# Tuning a minibinder against a Rhizopus antioxidant protein

The target was the alkyl hydroperoxide reductase subunit C/thiol specific antioxidant domain-containing protein from Rhizopus.

Target sequence: MTEAESNIGVFFQGKTFYMNLFDDVFAAGRTEYAVIFFCDYDFTKQSREDILQIHQHYSKLLECGAVAVAVTHDQLNIHQAYATPNLVKDSLEFSPSFVLVSDPDHLLSTVFGSTSSQDERVQRSVHIVNSQCKLVLSHVIPNYKTTLPMELVYNVIGQA

Starting binder sequence: MRTLTGDELFELLKDHPTFWYKDGDDYYVSVVQDDGELDEYRLSAADFRKFIRLKREYYRRRRQ

Predicted structure:
């Protein structure tokens, strides 16, 4: 496998890129955790609310030595349409401060067990990986919960 | 746009998150600076492959 084949499509700061997710997330030595949110498709009410909540928490996550990414099953061009502020109807009204990962082949969601066996929808969930790439939290969000379980995240990464 | 070899870019960026894309025959590597802004570097395909290989080896060792 070439090194380029391990890279994934992402949207960040108005542009689409590829990155090696875990190599680059942990490239800065101060980063101790990656918080990975699996979200519903772009242009849904739930993904909008989740992405806003992550955005609002991102500075605090960084203070705790964590970086966050959001993963959906959308194609990368759909992320570009959604996360470029006000570009089309129902685009986000802000530019997310974190990386938005495109997982249309369900590769990441399958590795983390965040797929529905009954349809192609992501199973909404949060997972935390430490800097040695070990899973330290894996939590499926119950369907009745409309907010992300940020208290659970902070219990793991150590905020006071 | 800066012109560095793959080795030189690796030494510069090995402790920074990077992003890339291909345009034509060249590869463009972006880095997030401490102030949140992106800087961009242009590499030939050969230099890009060297850059990626060196990063992969470095991070693999660092995790052990």
């Amino acid at each position: 496998m070439t090194e380029a084949e391990s890279n994934i499509g992402v949207f960040f700061q108005g542009k689409t890129f590829y990155m090696n997710l875990f190599d680059d997330v942990f490239a800065a030595g101060r980063t101790e955790y990656a918080v990975i949110f699996f979200c519903d498709y772009d242009f849904t009410k739930q993904s909008r609310e989740d992405i806003l909540q992550i955005h609002q928490h991102y500075s605090k996550l960084l203070e705790c030595g964590a970086v966050a990414v959001a993963v959906t099953h959308d194609q990368l061009n759909i992320h570009q349409a959604y996360a470029t502020p006000n570009l089309v109807k129902d685009s986000l009204e802000f530019s997310p401060s974190f990386v938005l990962v495109s997982d249309p082949d369900h590769l990441l969601s399958t590795v983390f067990g965040s797929t529905s066996s009954q349809d192609e929808r992501v199973q909404r969930s949060v997972h935390i990986v430490n800097s040695q790439c070990k899973l330290v939290l894996s939590h499926v969000i119950p369907n009745y919960k409309t907010t992300l379980p940020m208290e659970l995240v902070y219990n793991v990464i150590g905020q006071a | 746009m800066r012109t560095l070899t793959g080795d030189e870019l690796f030494e510069l960026l090995k402790d920074h998150p990077t992003f890339w894309y291909k345009d034509g025959d060249d590869y463009y590597v972006s880095v997030v600076q401490d102030d949140g802004e992106l800087d961009e570097y242009r590499l030939s395909a050969a230099d890009f492959r060297k850059f990626i290989r060196l990063k992969r080896e470095y991070y693999r060792r660092r995790r052990q």

All structures and binding changes here came from computed predictions of each variant's interface, not from measurement.

## 1. L38M + R53E

L38M + R53E was predicted to be tolerated without gain, so the starting design remained the parent sequence. On the binder's third strand, methionine lay against target Q13 and F17 just as leucine had, although binder G36 lost its backbone hydrogen bond to target Q13. Position 53, in the binder's second helix, had no lasting contact with either charge.

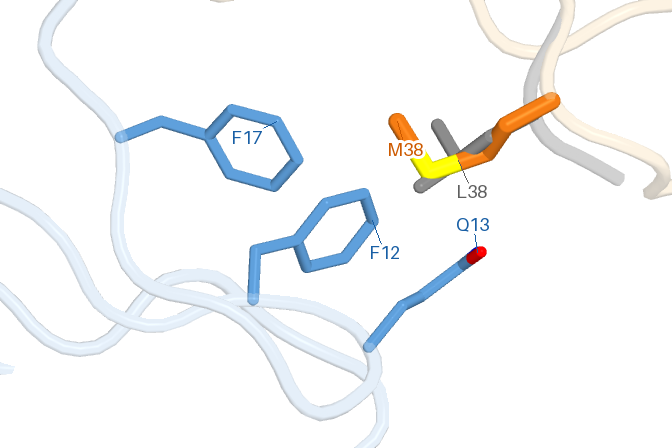
L38M beside target F12, Q13 and F17, with the old side chain in gray, the new one in orange and target residues in blue. Each close-up shows one of several predicted models, with close polar atoms joined by dashes; the description keeps to bonds found in a majority of the models.

## 2. K14L + R56Y

K14L + R56Y ranked far worse than the parent sequence and was dropped. Binder K14, in a loop, had only grazed target A27, and R56, in the second helix, had brushed target E3 and D23. The candidate could not be placed reliably on the target, and those faint original contacts did not explain so large a loss.

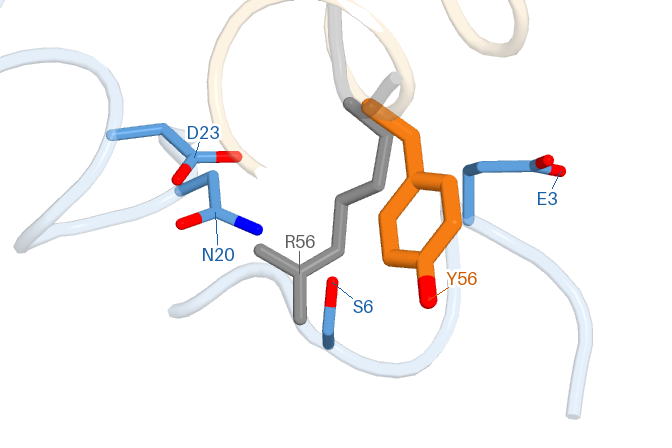
R56Y, laid onto the earlier design's pose, near target E3, S6, N20 and D23.

## 3. P17H + Y59N

The predicted effect of P17H + Y59N was strongly negative, and neither edit was kept. Binder loop residue P17 had skimmed target D24, A27 and A28, whereas histidine pressed against target M19, D24 and V25. In the binder's second helix, Y59 had covered target D23 and A27. Asparagine stayed on D23 and hydrogen-bonded to its backbone but left A27, while binder L38 lost target Q13. Either crowding at the loop or reduced nonpolar cover could have been responsible.

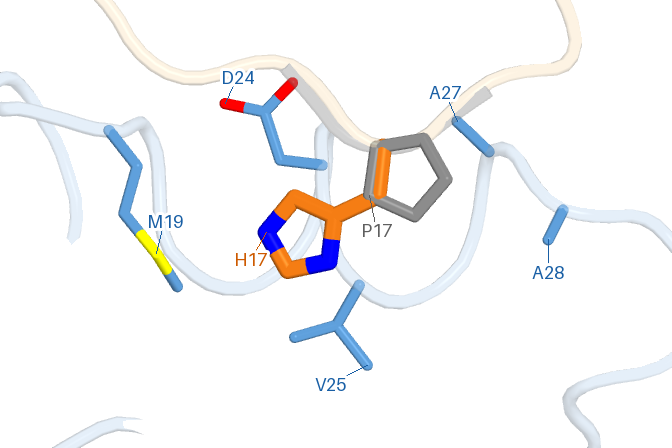
P17H among target M19, D24, V25, A27 and A28.

## 4. I52Q + Y59M

I52Q + Y59M scored above the parent sequence and replaced it. Both edits lay in the binder's second helix. I52 had scarcely reached target A4, but glutamine's amide formed a hydrogen bond with target N20. Methionine kept the tyrosine's contacts with target D23 and A27 and added F26, suggesting that a flexible nonpolar chain fitted this target helix well. The two contributions could not be separated.

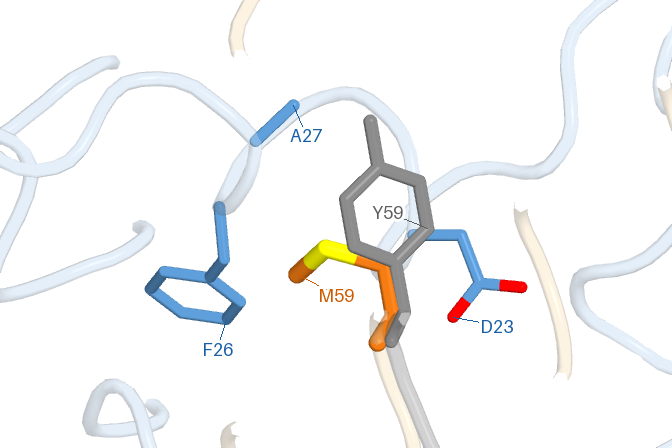
Y59M against target D23, F26 and A27.

## 5. T18R + K55I

T18R + K55I was predicted to be damaging and was not carried forward. Target D24 had been held by hydrogen bonds from binder loop residue T18 and a salt bridge from binder K55 in the second helix. Arginine made its own bridge to D24 and bonded to the target backbone at D23, but isoleucine made no stable contact. The parent sequence's bridge from binder R56 to target D23 also disappeared, so the new ion pair apparently did not replace the original network.

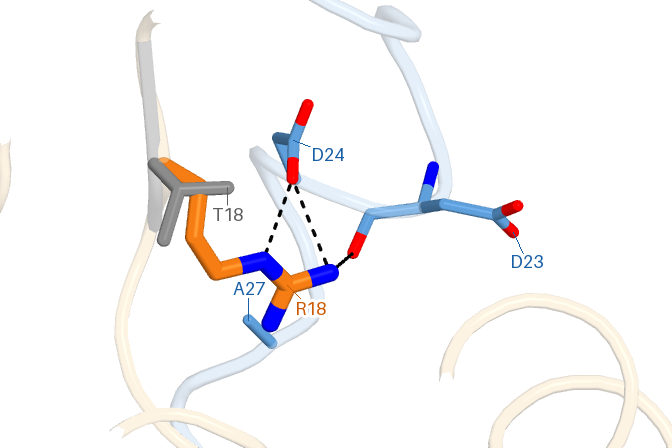
T18R with target D23, D24 and A27.

## 6. K14L + R62K

With K14L + R62K, the candidate scored far below the parent sequence and was discarded. Binder position 14 still only grazed target A27. Near the end of the binder's second helix, R62 had rested on target A27 and hydrogen-bonded to the backbone of both F26 and A27. Lysine, lacking arginine's broad array of donors, kept only the bond to A27. Binder V32, Q52 and R56 also lost their links to target F12, N20 and D23, respectively.

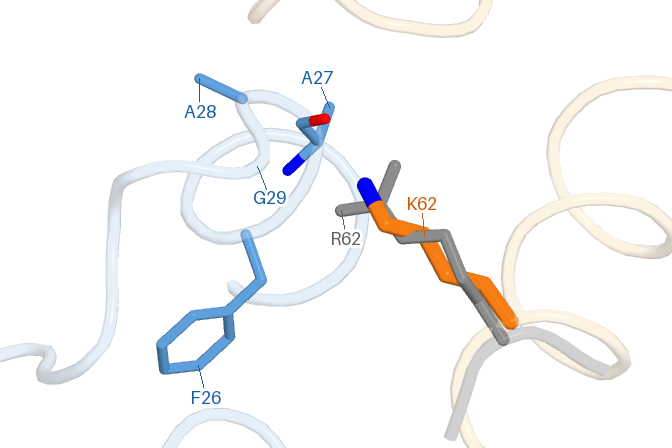
R62K beside target F26, A27, A28 and G29.

## 7. F19W + R63L

F19W + R63L ranked much worse, leaving the parent sequence in place. F19, on the binder's first strand, had nestled among target V10, F12, F17, M19 and V99, and the larger tryptophan lost V10. At the end of the binder's second helix, leucine kept R63's contact with target C133 but could supply neither its salt bridge to D23 nor its hydrogen bond to the F22 backbone. Binder V32, L38 and Q52 lost contacts too, while binder D34 gained a bridge to target R30.

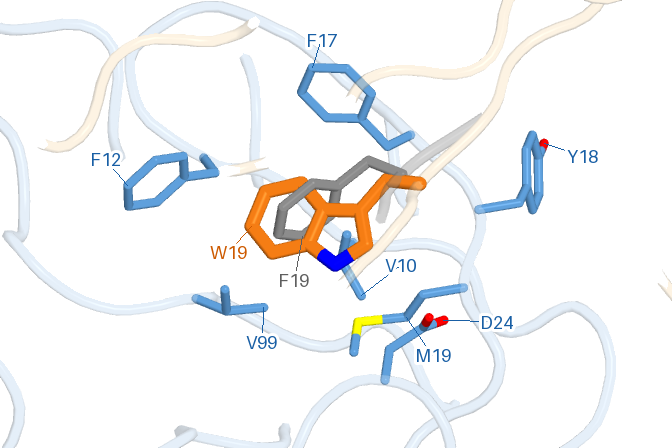
F19W amid target V10, F12, F17, Y18, M19, D24 and V99.

## 8. K14M + R62K

K14M + R62K had a negative predicted effect and was set aside. Lysine at binder position 62 again missed the target F26 backbone, a plausible cost in both candidates that carried it. This candidate differed from candidate 6 only at binder position 14, so methionine was evidently less harmful there than leucine. Their equally faint contacts with target A27 did not show why.

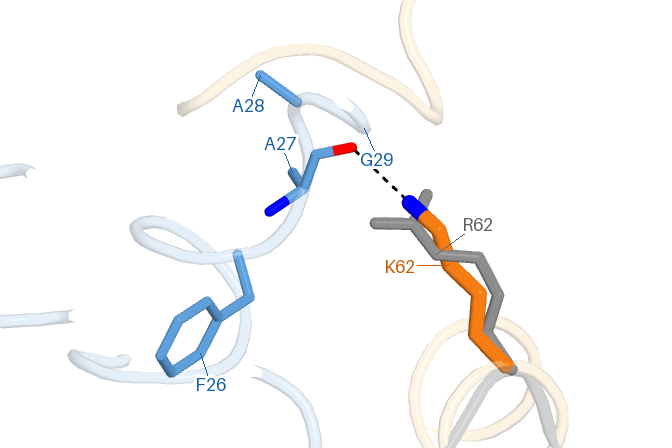
R62K near target F26, A27, A28 and G29.

## 9. P17G + V32L

P17G + V32L ranked about level with the parent sequence, which was retained. Glycine in the binder loop stayed at the fringe of target D24 and A27. On the binder's second strand, leucine preserved valine's contact with target F12, although nearby binder S30 came away from target F17. Neither the proline ring nor valine's exact shape seemed essential.

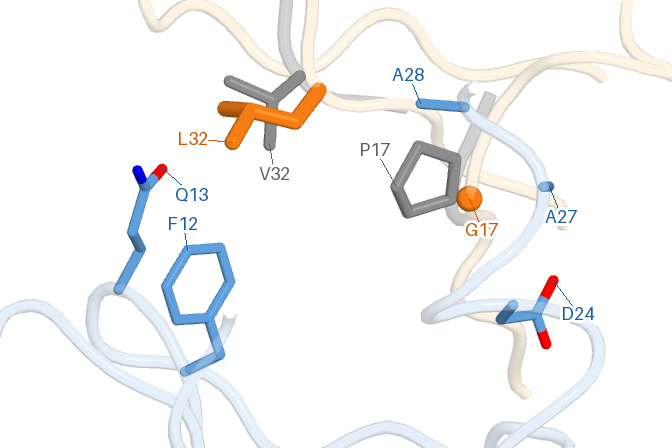
V32L and P17G with target F12, Q13, D24, A27 and A28.

## 10. V32H + R63M

V32H + R63M scored below the parent sequence and was dropped. Histidine still met target F12, but binder S30 and L38 lost their packing on the target. Methionine lay against target F26 and C133 while giving up arginine's polar bonds to F22 and D23. As with R63L, nonpolar contact may have been a poor substitute, and a hydrogen bond gained between binder W20 and target N7 did not rescue the pair.

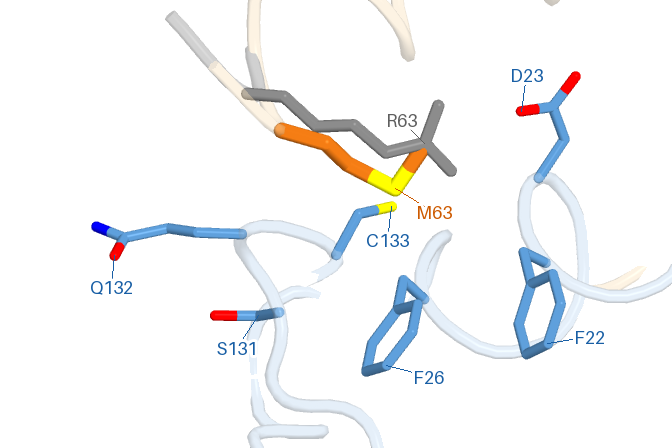
R63M among target F22, D23, F26, S131, Q132 and C133.

## 11. F19W + M59F

The predicted effect of F19W + M59F was negative, so the parent sequence stood. Tryptophan reached target D24 but again lost V10, and phenylalanine gave up methionine's contact with target F26. As in candidate 7, binder V32 and L38 slipped off target F12 and Q13 while binder D34 paired with target R30. This recurrence suggested that the bulky indole shifted how the binder sat. Binder T18 also lost a hydrogen bond to target D24.

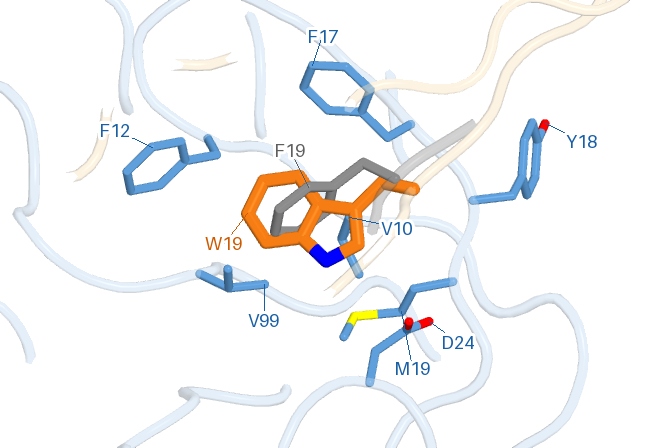
F19W with target V10, F12, F17, Y18, M19, D24 and V99.

## 12. F19M + R62V

F19M + R62V was predicted to be severely damaging and was rejected. Methionine reached target F12, F17 and M19 but not V10 or V99, probably underfilling the hydrophobic patch. Valine had no side-chain donor for the target backbone and made no lasting contact. Binder L38 and R56 lost their links to target Q13 and D23, while binder P17 settled onto target A28.

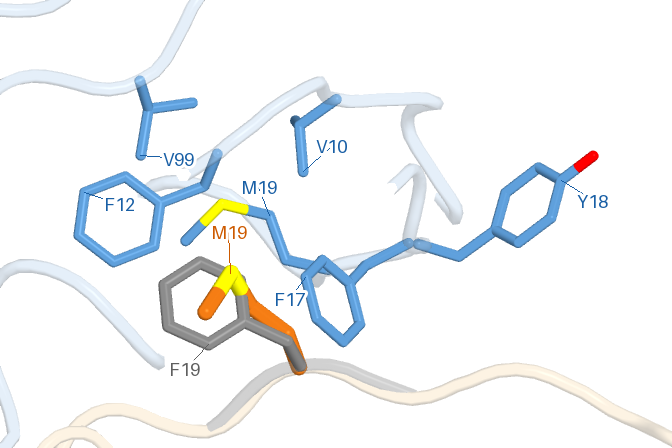
F19M amid target V10, F12, F17, Y18, M19 and V99.

## 13. D15W + L38Q

D15W + L38Q scored far below the parent sequence and went no further. Binder loop residue D15 had only brushed target A27 and A28, while binder L38 had covered target Q13 and F17. No dependable arrangement of the complex emerged. A polar amide beside the F17 ring, or a large indole in the loop, might have been the cause.

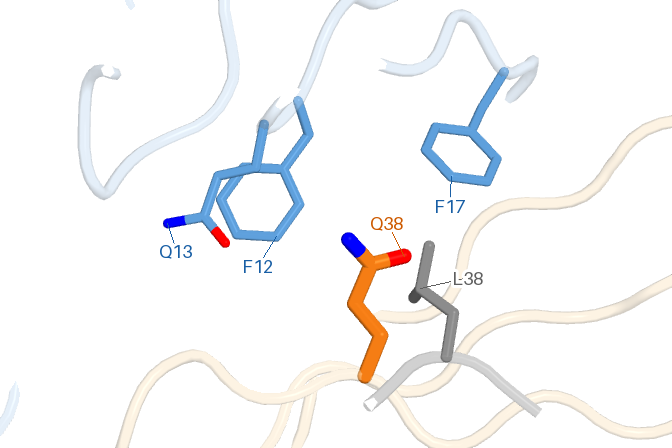
L38Q with target F12, Q13 and F17.

## 14. H16R + Q33L

The predicted effect of H16R + Q33L was neutral, and the parent sequence was unchanged. In the binder loop, arginine skimmed target D24 and A27 as histidine had, forming no salt bridge despite the nearby carboxylate. Binder position 33, on the second strand, had no persistent contact before or after, consistent with its tolerance.

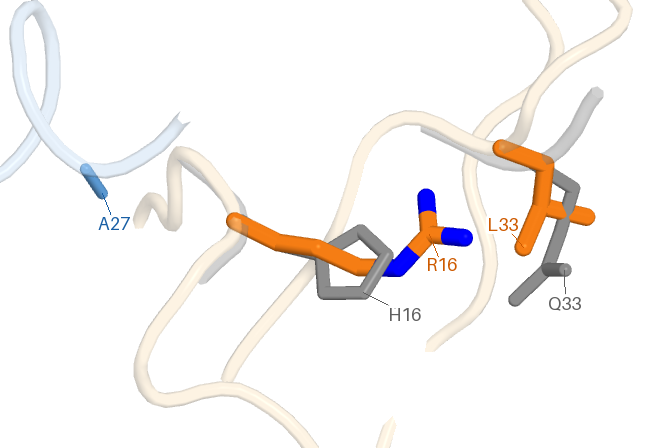
H16R and Q33L with target A27.

## 15. V32R + E40Q

V32R + E40Q scored about the same as the parent sequence and was not adopted. Arginine maintained contact with target F12, presumably through its aliphatic stem, and added packing and a hydrogen bond to Q13. On the binder's third strand, glutamine gave up E40's salt bridge to target K15, and binder S30 left target F17. The gains and losses may have cancelled, or each may have mattered little.

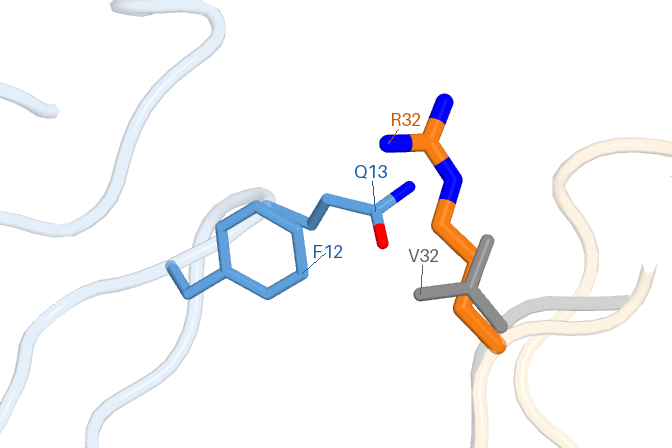
V32R beside target F12 and Q13.

## 16. W20V + R56H

W20V + R56H ranked far worse and was discarded. W20, on the binder's first strand, had lain across target N7, Y18 and M19 and paired with Y18 backbone to backbone. Binder R56 had formed a salt bridge with target D23. The candidate had no trustworthy modelled placement, but valine offered much less surface than tryptophan, and a shorter, mostly neutral histidine was unlikely to keep the bridge.

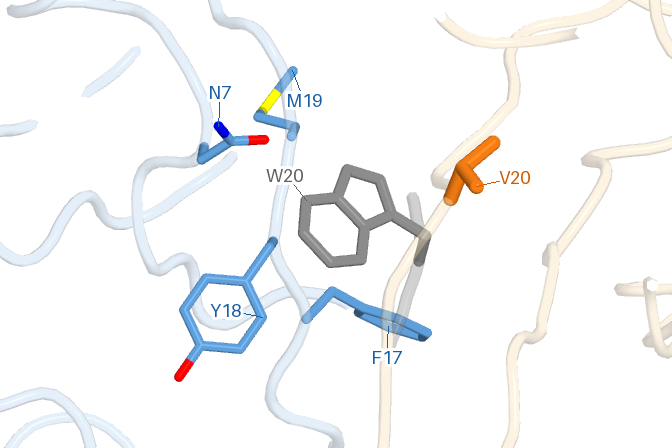
W20V, laid onto the earlier design's pose, near target N7, F17, Y18 and M19.

## 17. M1P + D23E

M1P + D23E was predicted to be advantageous, and this candidate became the parent sequence. Neither the binder's N-terminal residue nor its position 23, on the first strand, made a sustained target contact before or after. Elsewhere, binder E40 lost its salt bridge to target K15. The contacts did not explain the improvement.

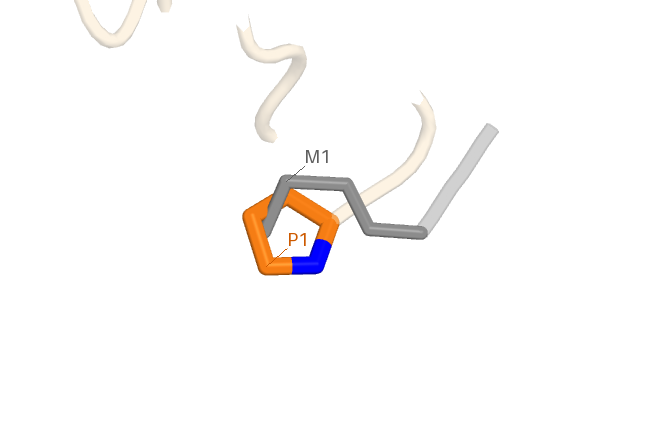
M1P, with no target residue close enough to be drawn.

## 18. P17R + F19T

For P17R + F19T the predicted effect was strongly negative, and neither edit was kept. Small, polar threonine retained only target F17 from the patch that phenylalanine had filled, and binder L38 lost its own contact with F17. Arginine lay on target D24 and hydrogen-bonded to T31, but brought its positive charge close to target R30, which also paired with binder D34. Lost packing and charge repulsion were both plausible causes.

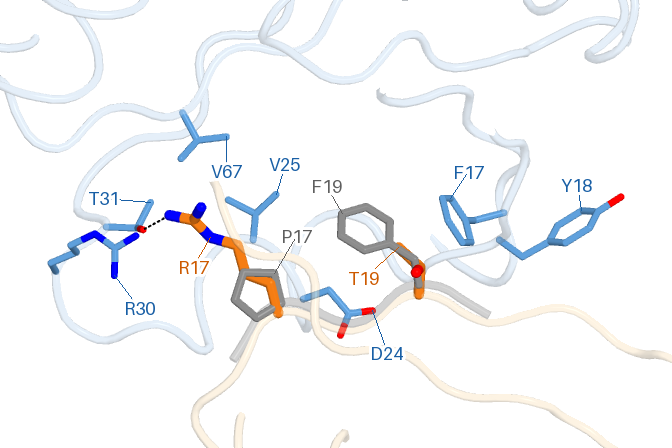
F19T and P17R among target F17, Y18, D24, V25, R30, T31 and V67.

## 19. P17A + R56S

P17A + R56S was predicted to be tolerated, ranking level with the parent sequence without replacing it. Alanine rested against target D24, while serine gave up arginine's hydrogen bond to target S6 and salt bridge to target D23. Binder W20 lost packing on target M19 and N20 but gained a bond to the Y18 backbone, and binder Q52 gained one to target N7. The R56 bridge thus seemed dispensable, at least alongside these adjustments.

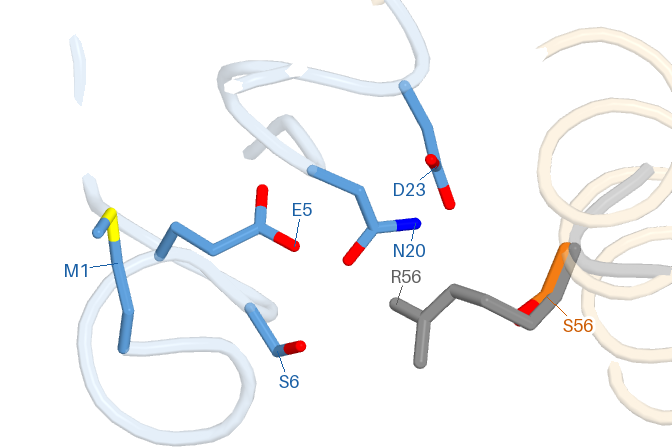
R56S near target M1, E5, S6, N20 and D23.

## The best design and what the target wants

The best design carried M1P + D23E + I52Q + Y59M and ranked far better than the start, with a confidently predicted interface.

Final binder sequence: PRTLTGDELFELLKDHPTFWYKEGDDYYVSVVQDDGELDEYRLSAADFRKFQRLKREYMRRRRQ

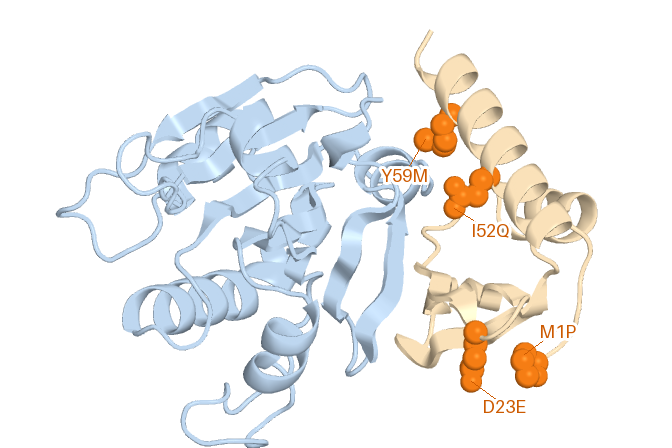
The whole final complex, with the target in pale blue, the binder in pale orange and side chains that differ from the start as orange spheres.

Because edits came in pairs, most preferences at single positions remained inferences. Along the target's strands, the predictions favored nonpolar cover: phenylalanine at binder position 19 against target V10, F12, F17, M19 and V99, tryptophan at 20 along target Y18, and leucine or methionine at 38 over target F17. Binder position 32 accepted valine, leucine or arginine against target F12.

Around the target's helix, they favored a polar network. Binder T18 and K55 held target D24, binder R63 paired with target D23, binder R62 donated hydrogen bonds to the target backbone at F26 and A27, and binder Q52 reached nearby target N20. Within that network, a flexible methionine at binder position 59 covered target F26 and A27.

The predictions argued against resizing binder F19, shrinking W20, replacing R62 or R63, or putting a polar amide at 38 or 59. They also disfavored candidates with hydrophobic residues at binder positions 14 or 15, or a ring at 56, where serine was tolerated. At binder position 17, they favored compact proline, glycine or alanine over histidine or arginine.